# Editing a minibinder against a pseudouridine synthase

The target is a pseudouridine synthase from unclassified Candidatus Fermentibacteria.

Target sequence: MRLNRFLARAGVGSRRTCDDLIRQGLVTVNGRRPESLGVQVSPGDRVEYAGRRIVLPDVSIYAWNKPIGVETSMADRSGRLKALLERLTPGCVPVGRLDINTGGLLILTNDGDLTNRLTHPRWGVEREYVLTLAGDIPGGVLGRLRSGISIGPGPLCRPVSVAPLGARRLSVVLSSGRYHEVRRMAAAAGLTLASLERTRFGPVTIGDLPRGGHRNLSRKEAGMLYSLVGLEPPGSH

Starting binder: MKTTEEIIAEFRAAKAAGKTSFVVTEEELRAQIASLRAERAEAGDDDINSMTLSLEGTDENGNLVFLDIKL

In silico complex, binder last:
Amino acid sequence: MRLNRFLARAGVGSRRTCDDLIRQGLVTVNGRRPESLGVQVSPGDRVEYAGRRIVLPDVSIYAWNKPIGVETSMADRSGRLKALLERLTPGCVPVGRLDINTGGLLILTNDGDLTNRLTHPRWGVEREYVLTLAGDIPGGVLGRLRSGISIGPGPLCRPVSVAPLGARRLSVVLSSGRYHEVRRMAAAAGLTLASLERTRFGPVTIGDLPRGGHRNLSRKEAGMLYSLVGLEPPGSH
Amino acid sequence: MKTTEEIIAEFRAAKAAGKTSFVVTEEELRAQIASLRAERAEAGDDDINSMTLSLEGTDENGNLVFLDIKL
Repeated sequence: MRLNRFLARAGVGSRRTCDDLIRQGLVTVNGRRPESLGVQVSPGDRVEYAGRRIVLPDVSIYAWNKPIGVETSMADRSGRLKALLERLTPGCVPVGRLDINTGGLLILTNDGDLTNRLTHPRWGVEREYVLTLAGDIPGGVLGRLRSGISIGPGPLCRPVSVAPLGARRLSVVLSSGRYHEVRRMAAAAGLTLASLERTRFGPVTIGDLPRGGHRNLSRKEAGMLYSLVGLEPPGSH
Repeated sequence: MKTTEEIIAEFRAAKAAGKTSFVVTEEELRAQIASLRAERAEAGDDDINSMTLSLEGTDENGNLVFLDIKL
């Protein structure tokens, strides 16, 4: 990891600010001033700034059962996202978004590399939703959804899977996260949603996590997320 | 490690304090504790990755309250 990135991740400042601090001789690596701004830092290295050791915060990954009426943005007027973030390890942000009227599983982490990969379309991370309909599942609609359905410009929405869970409930798995994709798919299929819940993101399931509650991921869950997007888990803590 | 009954006692005490209303019922909380403990036992997680479950509630004045449960 480059020294300026290390310092920025540790909260010393922006990368540009950290470059200035390095140039000023305020940063040492293993007791020595860096030879250049391109210096690499390894897990065993001792980085100091202003005479204090700089360590990366431990990586934290959380699962949250997002309530209805909460936006996944800093514009959230409910105050619930802000209240959550204040309790989590500093630097945690949501992995992707759920719209205000979609509840269920949202991952949060302070690992920006993981966030970027999990949300990037090239990795095709699976999202599972449970759709509750106002009426019974129309005849033939499952076949239409499985074949792919147009939701506007761009590729057809073709779920990885579609399964009935009852007369008025569907499980839909997507490998993409386009703007309002599930809701647009439902509308194109003539479905009227009573509710929409995300129940799985990659290998992580909501399970019995209470509404509004959050938990940290297990080591196994975290490892599976990193592996899914070709990343190595952070070193020992 | 706290027993399920010790955790439920804490939950009941938190409800009484400030007359806090949690979205989760006592029955749902028991299910979540059992599920998380089973998952942790299967995975062999150590203390570094110990799970904390945080429950959101609202007190009688409308303030958000949190109850942290370390499993």

Every structure and outcome here is predicted by a model, with nothing measured in the lab.

## Mutant 1: S35→A/L53→A/E56→Q

In the starting binder, the first incumbent, S35 grazes target D208, L53 lies lightly against the target around P210, and E56 forms a salt bridge with target R80. The model finds the mutant far less likely to bind. It cannot be placed reliably, perhaps partly because glutamine lacks the charge to pair with arginine.

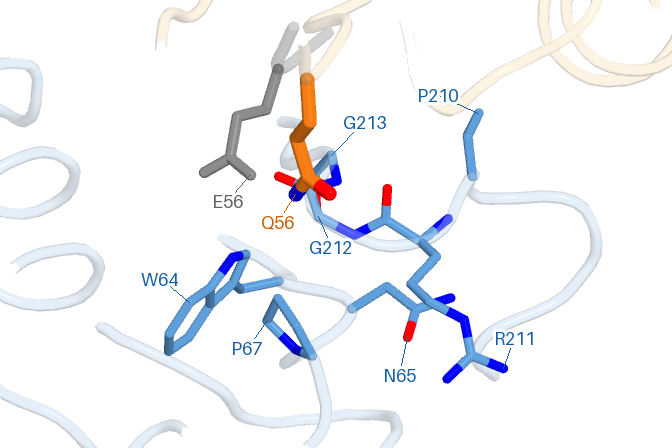
E56→Q overlaid on the incumbent's pose near target R211 and G212, with the old side chain gray, the new orange and the target blue. Only one of the repeated predictions is pictured each time, with dashes for its possible hydrogen bonds; the text goes by what most predictions agree on, which may be fewer bonds.

## Mutant 2: N49→Y/T52→W/F66→V

Binder N49 has no steady partner, T52 makes a backbone hydrogen bond to target N216, and F66 rests against target R87. Predicted binding becomes far less likely. No dependable complex emerges; valine may be too small to cover the arginine, or the new rings too bulky.

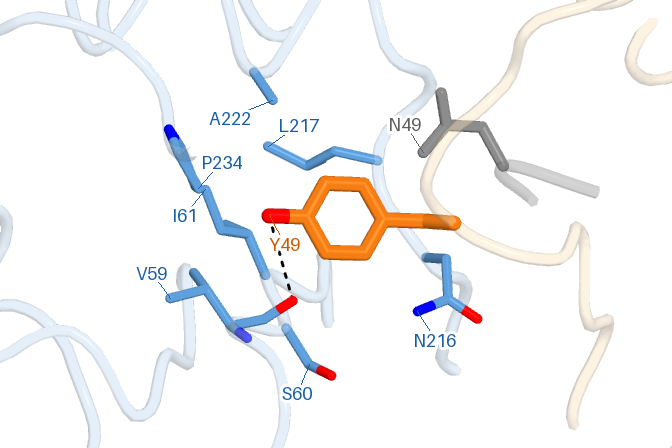
N49→Y, with target N216 and L217.

## Mutant 3: V24→T/M51→W/L67→P

Binder loop residues V24 and M51 touch target P210 and S218 respectively, while L67 has no lasting contact. This mutant is far less likely to bind, by the model. Its placement is uncertain, plausibly because proline disrupts the binder's second strand.

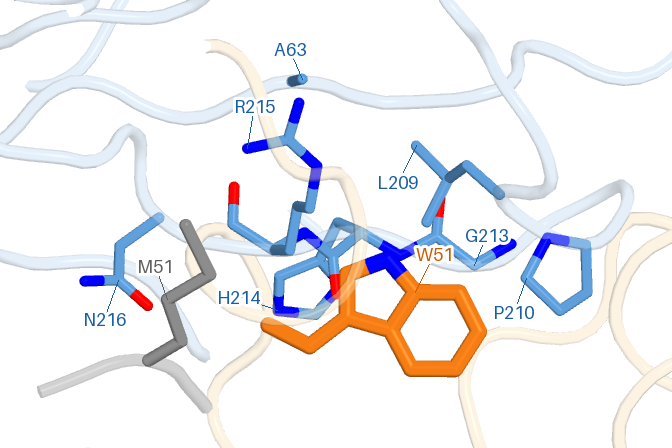
M51→W overlaid on the incumbent's pose, near target R215 and N216.

## Mutant 4: Q32→F/R40→F/N49→E

On the binder's second helix, Q32 lies against target D208, L209 and P210, hydrogen bonding to the backbone there. Binder R40 and N49 have no steady partners. By the model, the mutant is far more likely to bind, and it becomes the incumbent.

F32 covers the same patch, F40 reaches target S218 and E221, and E49 stays free. Binder A43 and D45 now meet target K220, and D47 meets target S218. Binder E39 no longer sits close to the like charge of target E221, though D46 loses its salt bridge to target R219. The rings may seat the helix better by burying more surface, but no edit is tested alone.

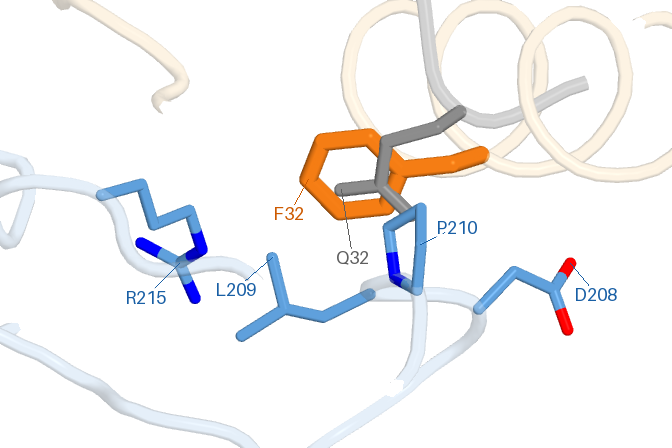
Q32→F beside target D208, L209 and P210.

## Mutant 5: E39→Q/S50→N/F66→W

Binder E39 has no regular contact, S50 brushes target N216, and F66 lies against target R87 and H214. The model rates binding more likely, so all three edits carry forward. W66 additionally reaches target A83 and L84, N50 makes a backbone hydrogen bond to target N216, and Q39 grazes target T205 and E221. Both the broader ring and the removal of a negative charge near that glutamate could contribute.

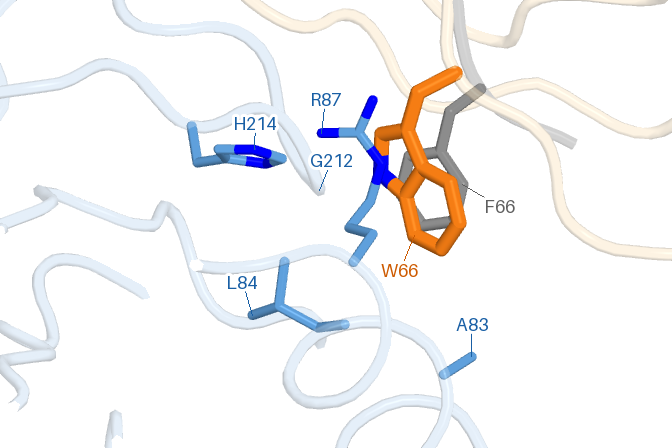
F66→W among target A83, L84, R87 and H214.

## Mutant 6: S35→A/Q39→N/D47→E

Binder S35 hydrogen bonds to target D208, Q39 grazes target E221, and D47 touches target S218 and forms a salt bridge with target R219. The mutant comes out less likely to bind in the model. A35 loses the hydrogen bond, N39 loses contact, and E47 keeps its neighbours without the salt bridge. These polar contacts seem to need particular groups at particular distances.

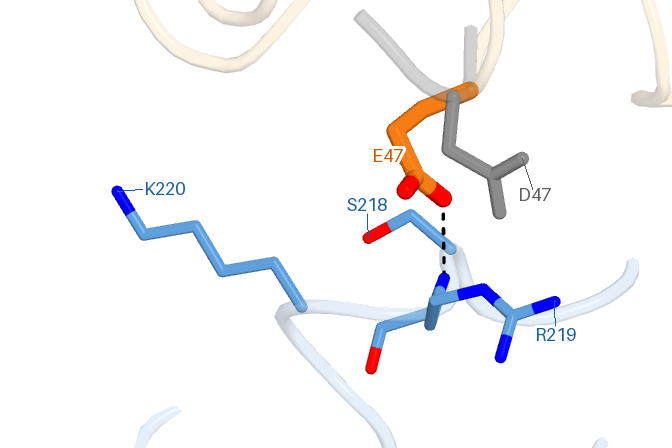
D47→E beside target S218, R219 and K220.

## Mutant 7: F40→Y/S54→L/W66→D

Binder F40 touches target S218 and E221, S54 hydrogen bonds to target H214, and W66 covers the target helix around L84. Binding is far less likely, by the model. No reliable arrangement is found, probably because aspartate cannot replace a broad ring and leucine lacks serine's hydroxyl.

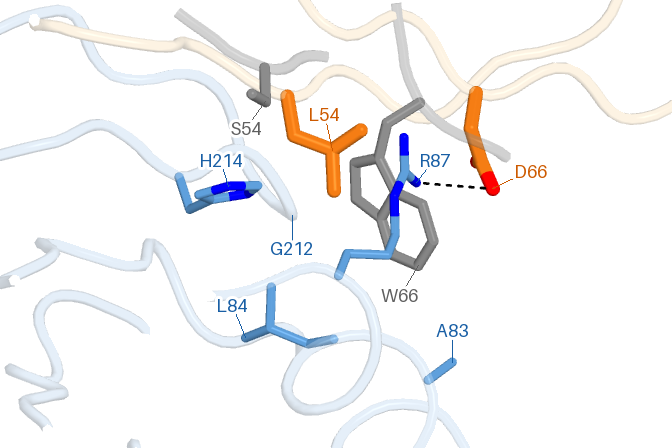
S54→L/W66→D, with target L84, R87 and H214.

## Mutant 8: F32→L/E56→W/L64→P

Binder F32 covers target D208 through P210, while E56 pairs with target R80 and L64 leans on it. The model makes this mutant far less likely to bind. L32 keeps its patch, but W56 touches the arginine without a salt bridge and P64 loses contact. Lost charge pairing and a distorted strand are plausible causes.

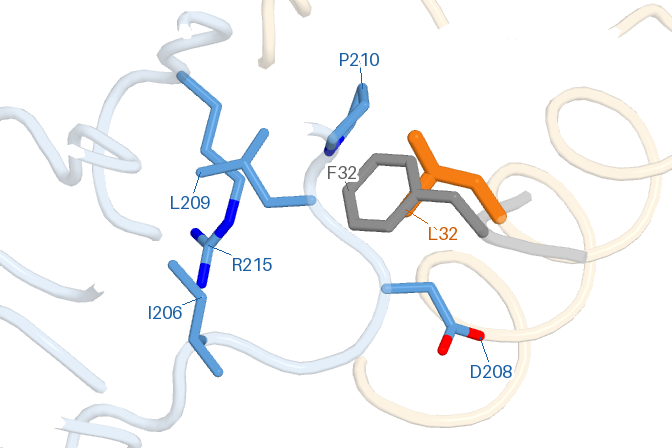
F32→L beside target D208, L209 and P210.

## Mutant 9: L53→R/L55→A/D68→R

Binder L53 skims the target around P210, L55 rests on that proline, and D68 forms a salt bridge with target R87. The predicted likelihood of binding drops sharply. The binder has no trustworthy placement, and its added arginines may be repelled by this arginine-rich surface.

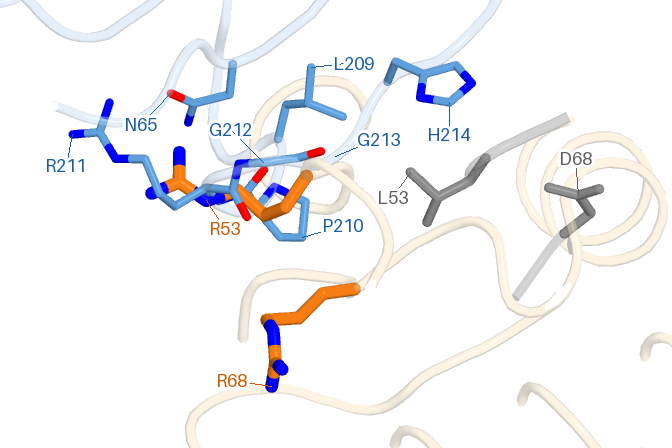
L53→R/D68→R overlaid on the incumbent's pose, with target P210 and H214.

## Mutant 10: T52→N/L64→V/D68→E

Binder T52 bonds to target N216, L64 touches target R80, and D68 pairs with target R87. By the model, the result is less likely to bind. N52 and E68 preserve their bonds, but V64 shifts to target A83, which binder W66 no longer touches, and F40 loses target E221. The shorter valine may unsettle nearby packing.

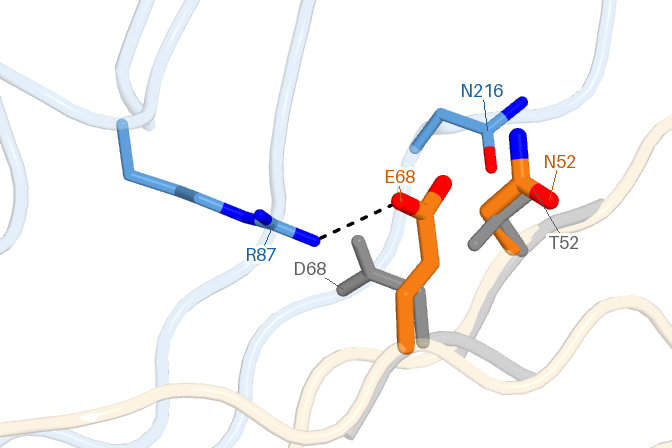
T52→N/D68→E, with target N216 and R87.

## Mutant 11: F32→Q/F40→L/M51→W

Binder F32 covers target D208 through P210, F40 touches target S218 and E221, and M51 lies along target N216 through S218. The model judges binding far less likely. Q32 loses target L209, L40 has no steady partner, and W51 makes only glancing contact. This fits a role for the helix's two rings, although tryptophan may also sit poorly where flexible methionine fits.

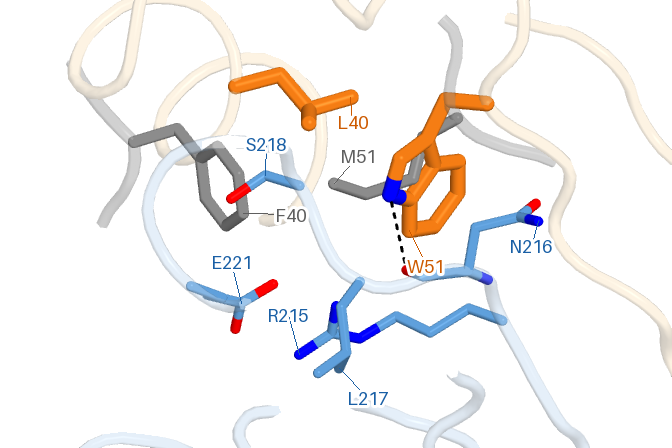
F40→L/M51→W near target N216, S218 and E221.

## Mutant 12: F32→I/D45→E/E56→P

Binder F32 lies against the target around L209, D45 hydrogen bonds to target S218, and E56 pairs with target R80. This combination is far less likely to bind, according to the model. Its contacts cannot be read reliably, but proline is a suspect, since it removes a charge and suits strands poorly.

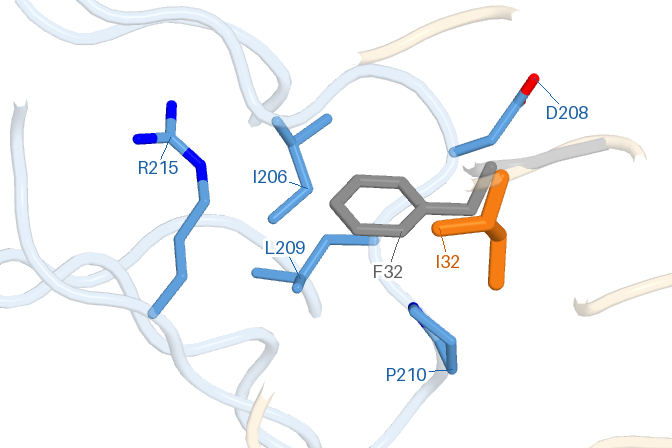
F32→I overlaid on the incumbent's pose, near target D208 and P210.

## Mutant 13: F11→Y/V24→T/T52→H

Binder F11 has no steady target contact, V24 touches target P210, and T52 bonds to target N216. The model finds the mutant more likely to bind, making it the incumbent. Y11 stays free, T24 keeps the proline, and H52 pairs backbone to backbone with target N216. Binder F32 gains target R215, while W66 loses target L84. Better strand pairing may explain the improvement.

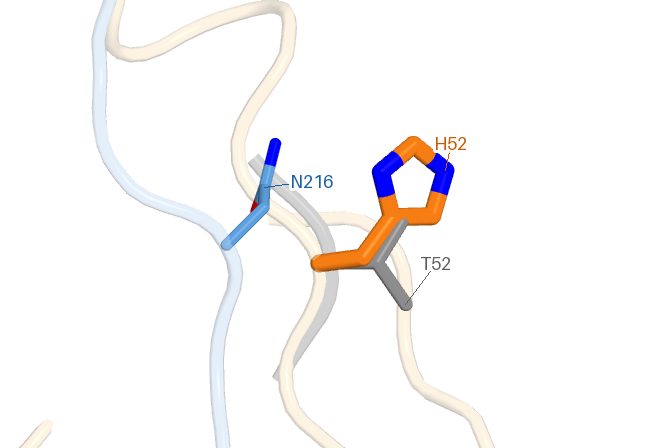
T52→H beside target N216.

## Mutant 14: S54→V/E56→L/L64→F

Binder S54 hydrogen bonds to target R87 and H214, while E56 and L64 engage target R80. Modelled binding is far less likely. No clear complex forms, which suggests that hydrophobic side chains cannot replace the first strand's polar contacts.

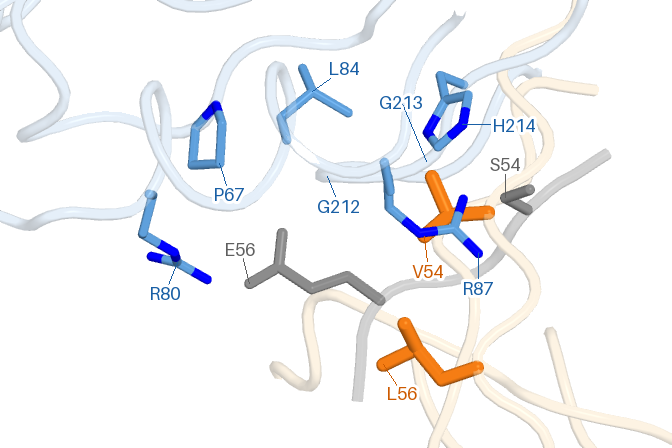
S54→V/E56→L overlaid on the incumbent's pose, near target R80, R87 and H214.

## Mutant 15: T24→M/L36→M/Q39→M

Binder T24 touches target P210, L36 rests on target R215, and Q39 brushes target T205, R215 and E221. The mutant is far less likely to bind, by the model. Each methionine finds contact, but binder F32 loses target P210 and D45 loses its hydrogen bond to target S218. The methionines may displace their neighbours, though the contacts hardly explain so large a drop.

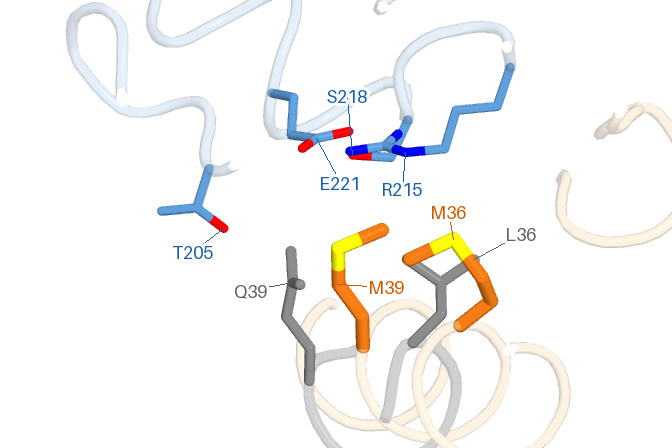
L36→M/Q39→M near target T205, R215 and E221.

## Mutant 16: F32→Y/S35→A/D68→N

Binder F32 touches target D208 through P210 and R215, S35 bonds to target D208, and D68 pairs with target R87. The model rates this one less likely to bind. Y32 gains a hydrogen bond to target R215, but A35 and N68 only graze their partners. The lost bonds probably outweigh the new one.

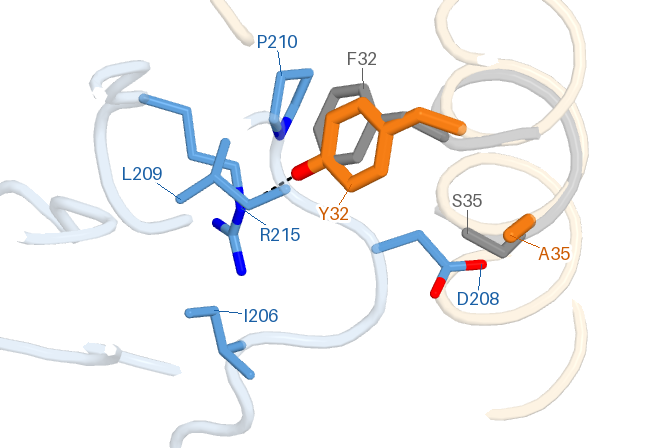
F32→Y/S35→A near target D208 and R215.

## Mutant 17: F32→Y/E56→Q/D68→L

Binder F32 covers the target loop around P210, while E56 and D68 pair with target R80 and R87 respectively. Binding becomes far less likely in the model. There is no dependable placement, plausibly because both arginines lose their acidic partners.

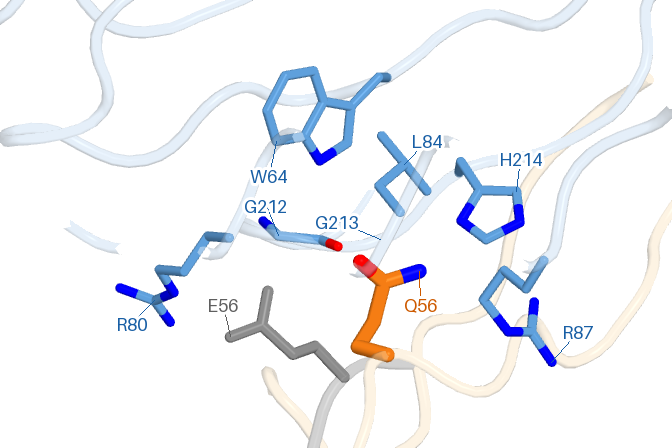
E56→Q overlaid on the incumbent's pose, near target R80 and G212.

## Mutant 18: L36→I/A43→V/L55→T

Binder L36 rests on target R215, A43 makes a backbone hydrogen bond to target K220, and L55 touches target P210. By the model, the mutant is less likely to bind. V43 keeps the bond, but I36 only skims its partner, T55 loses contact, and binder M51 shifts from target N216 through S218 onto R215. Side chains that branch near the backbone may lack leucine's reach.

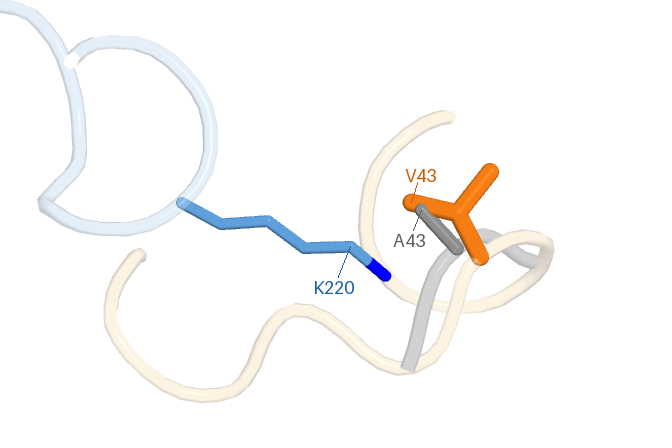
A43→V beside target K220.

## The final design

The best design carries the edits of mutants 4, 5 and 13, and the model finds it far more likely to bind than the start.

Final binder: MKTTEEIIAEYRAAKAAGKTSFVTTEEELRAFIASLRAQFAEAGDDDIENMHLSLEGTDENGNLVWLDIKL

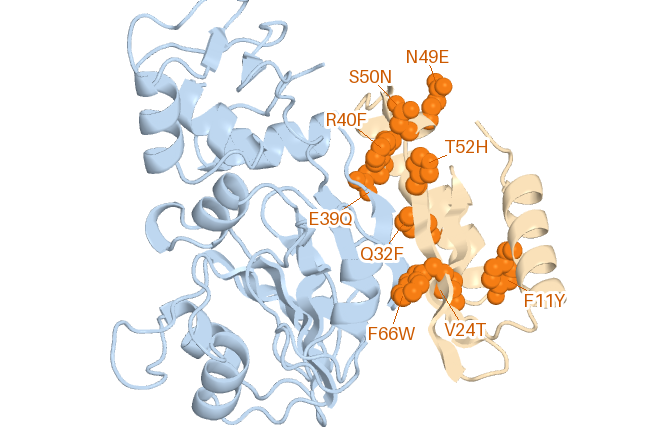
The final complex, with the target pale blue, the binder pale orange and side chains that differ from the start as orange spheres.

## What this target wants

Because the edits come in groups, preferences at single positions are inferences. On the binder's second helix, the predictions favor phenylalanine at 32 against target D208 through P210, and at 40 against target S218 and E221. Between them, they favor serine at 35 for target D208 and leucine at 36 for target R215. Further along, binder D45 and D47 suit target S218 through K220, with flexible M51 alongside.

The binder's first strand pairs with the backbone of target N216 and H214 through H52 and S54, while L55 covers target P210. The predictions also favor acids at binder 56 and 68 facing target R80 and R87, supported by leucine at 64 and tryptophan at 66. They disfavor removing those charges, putting proline in the strands, making position 54 hydrophobic and shrinking the aromatic side chains at the interface.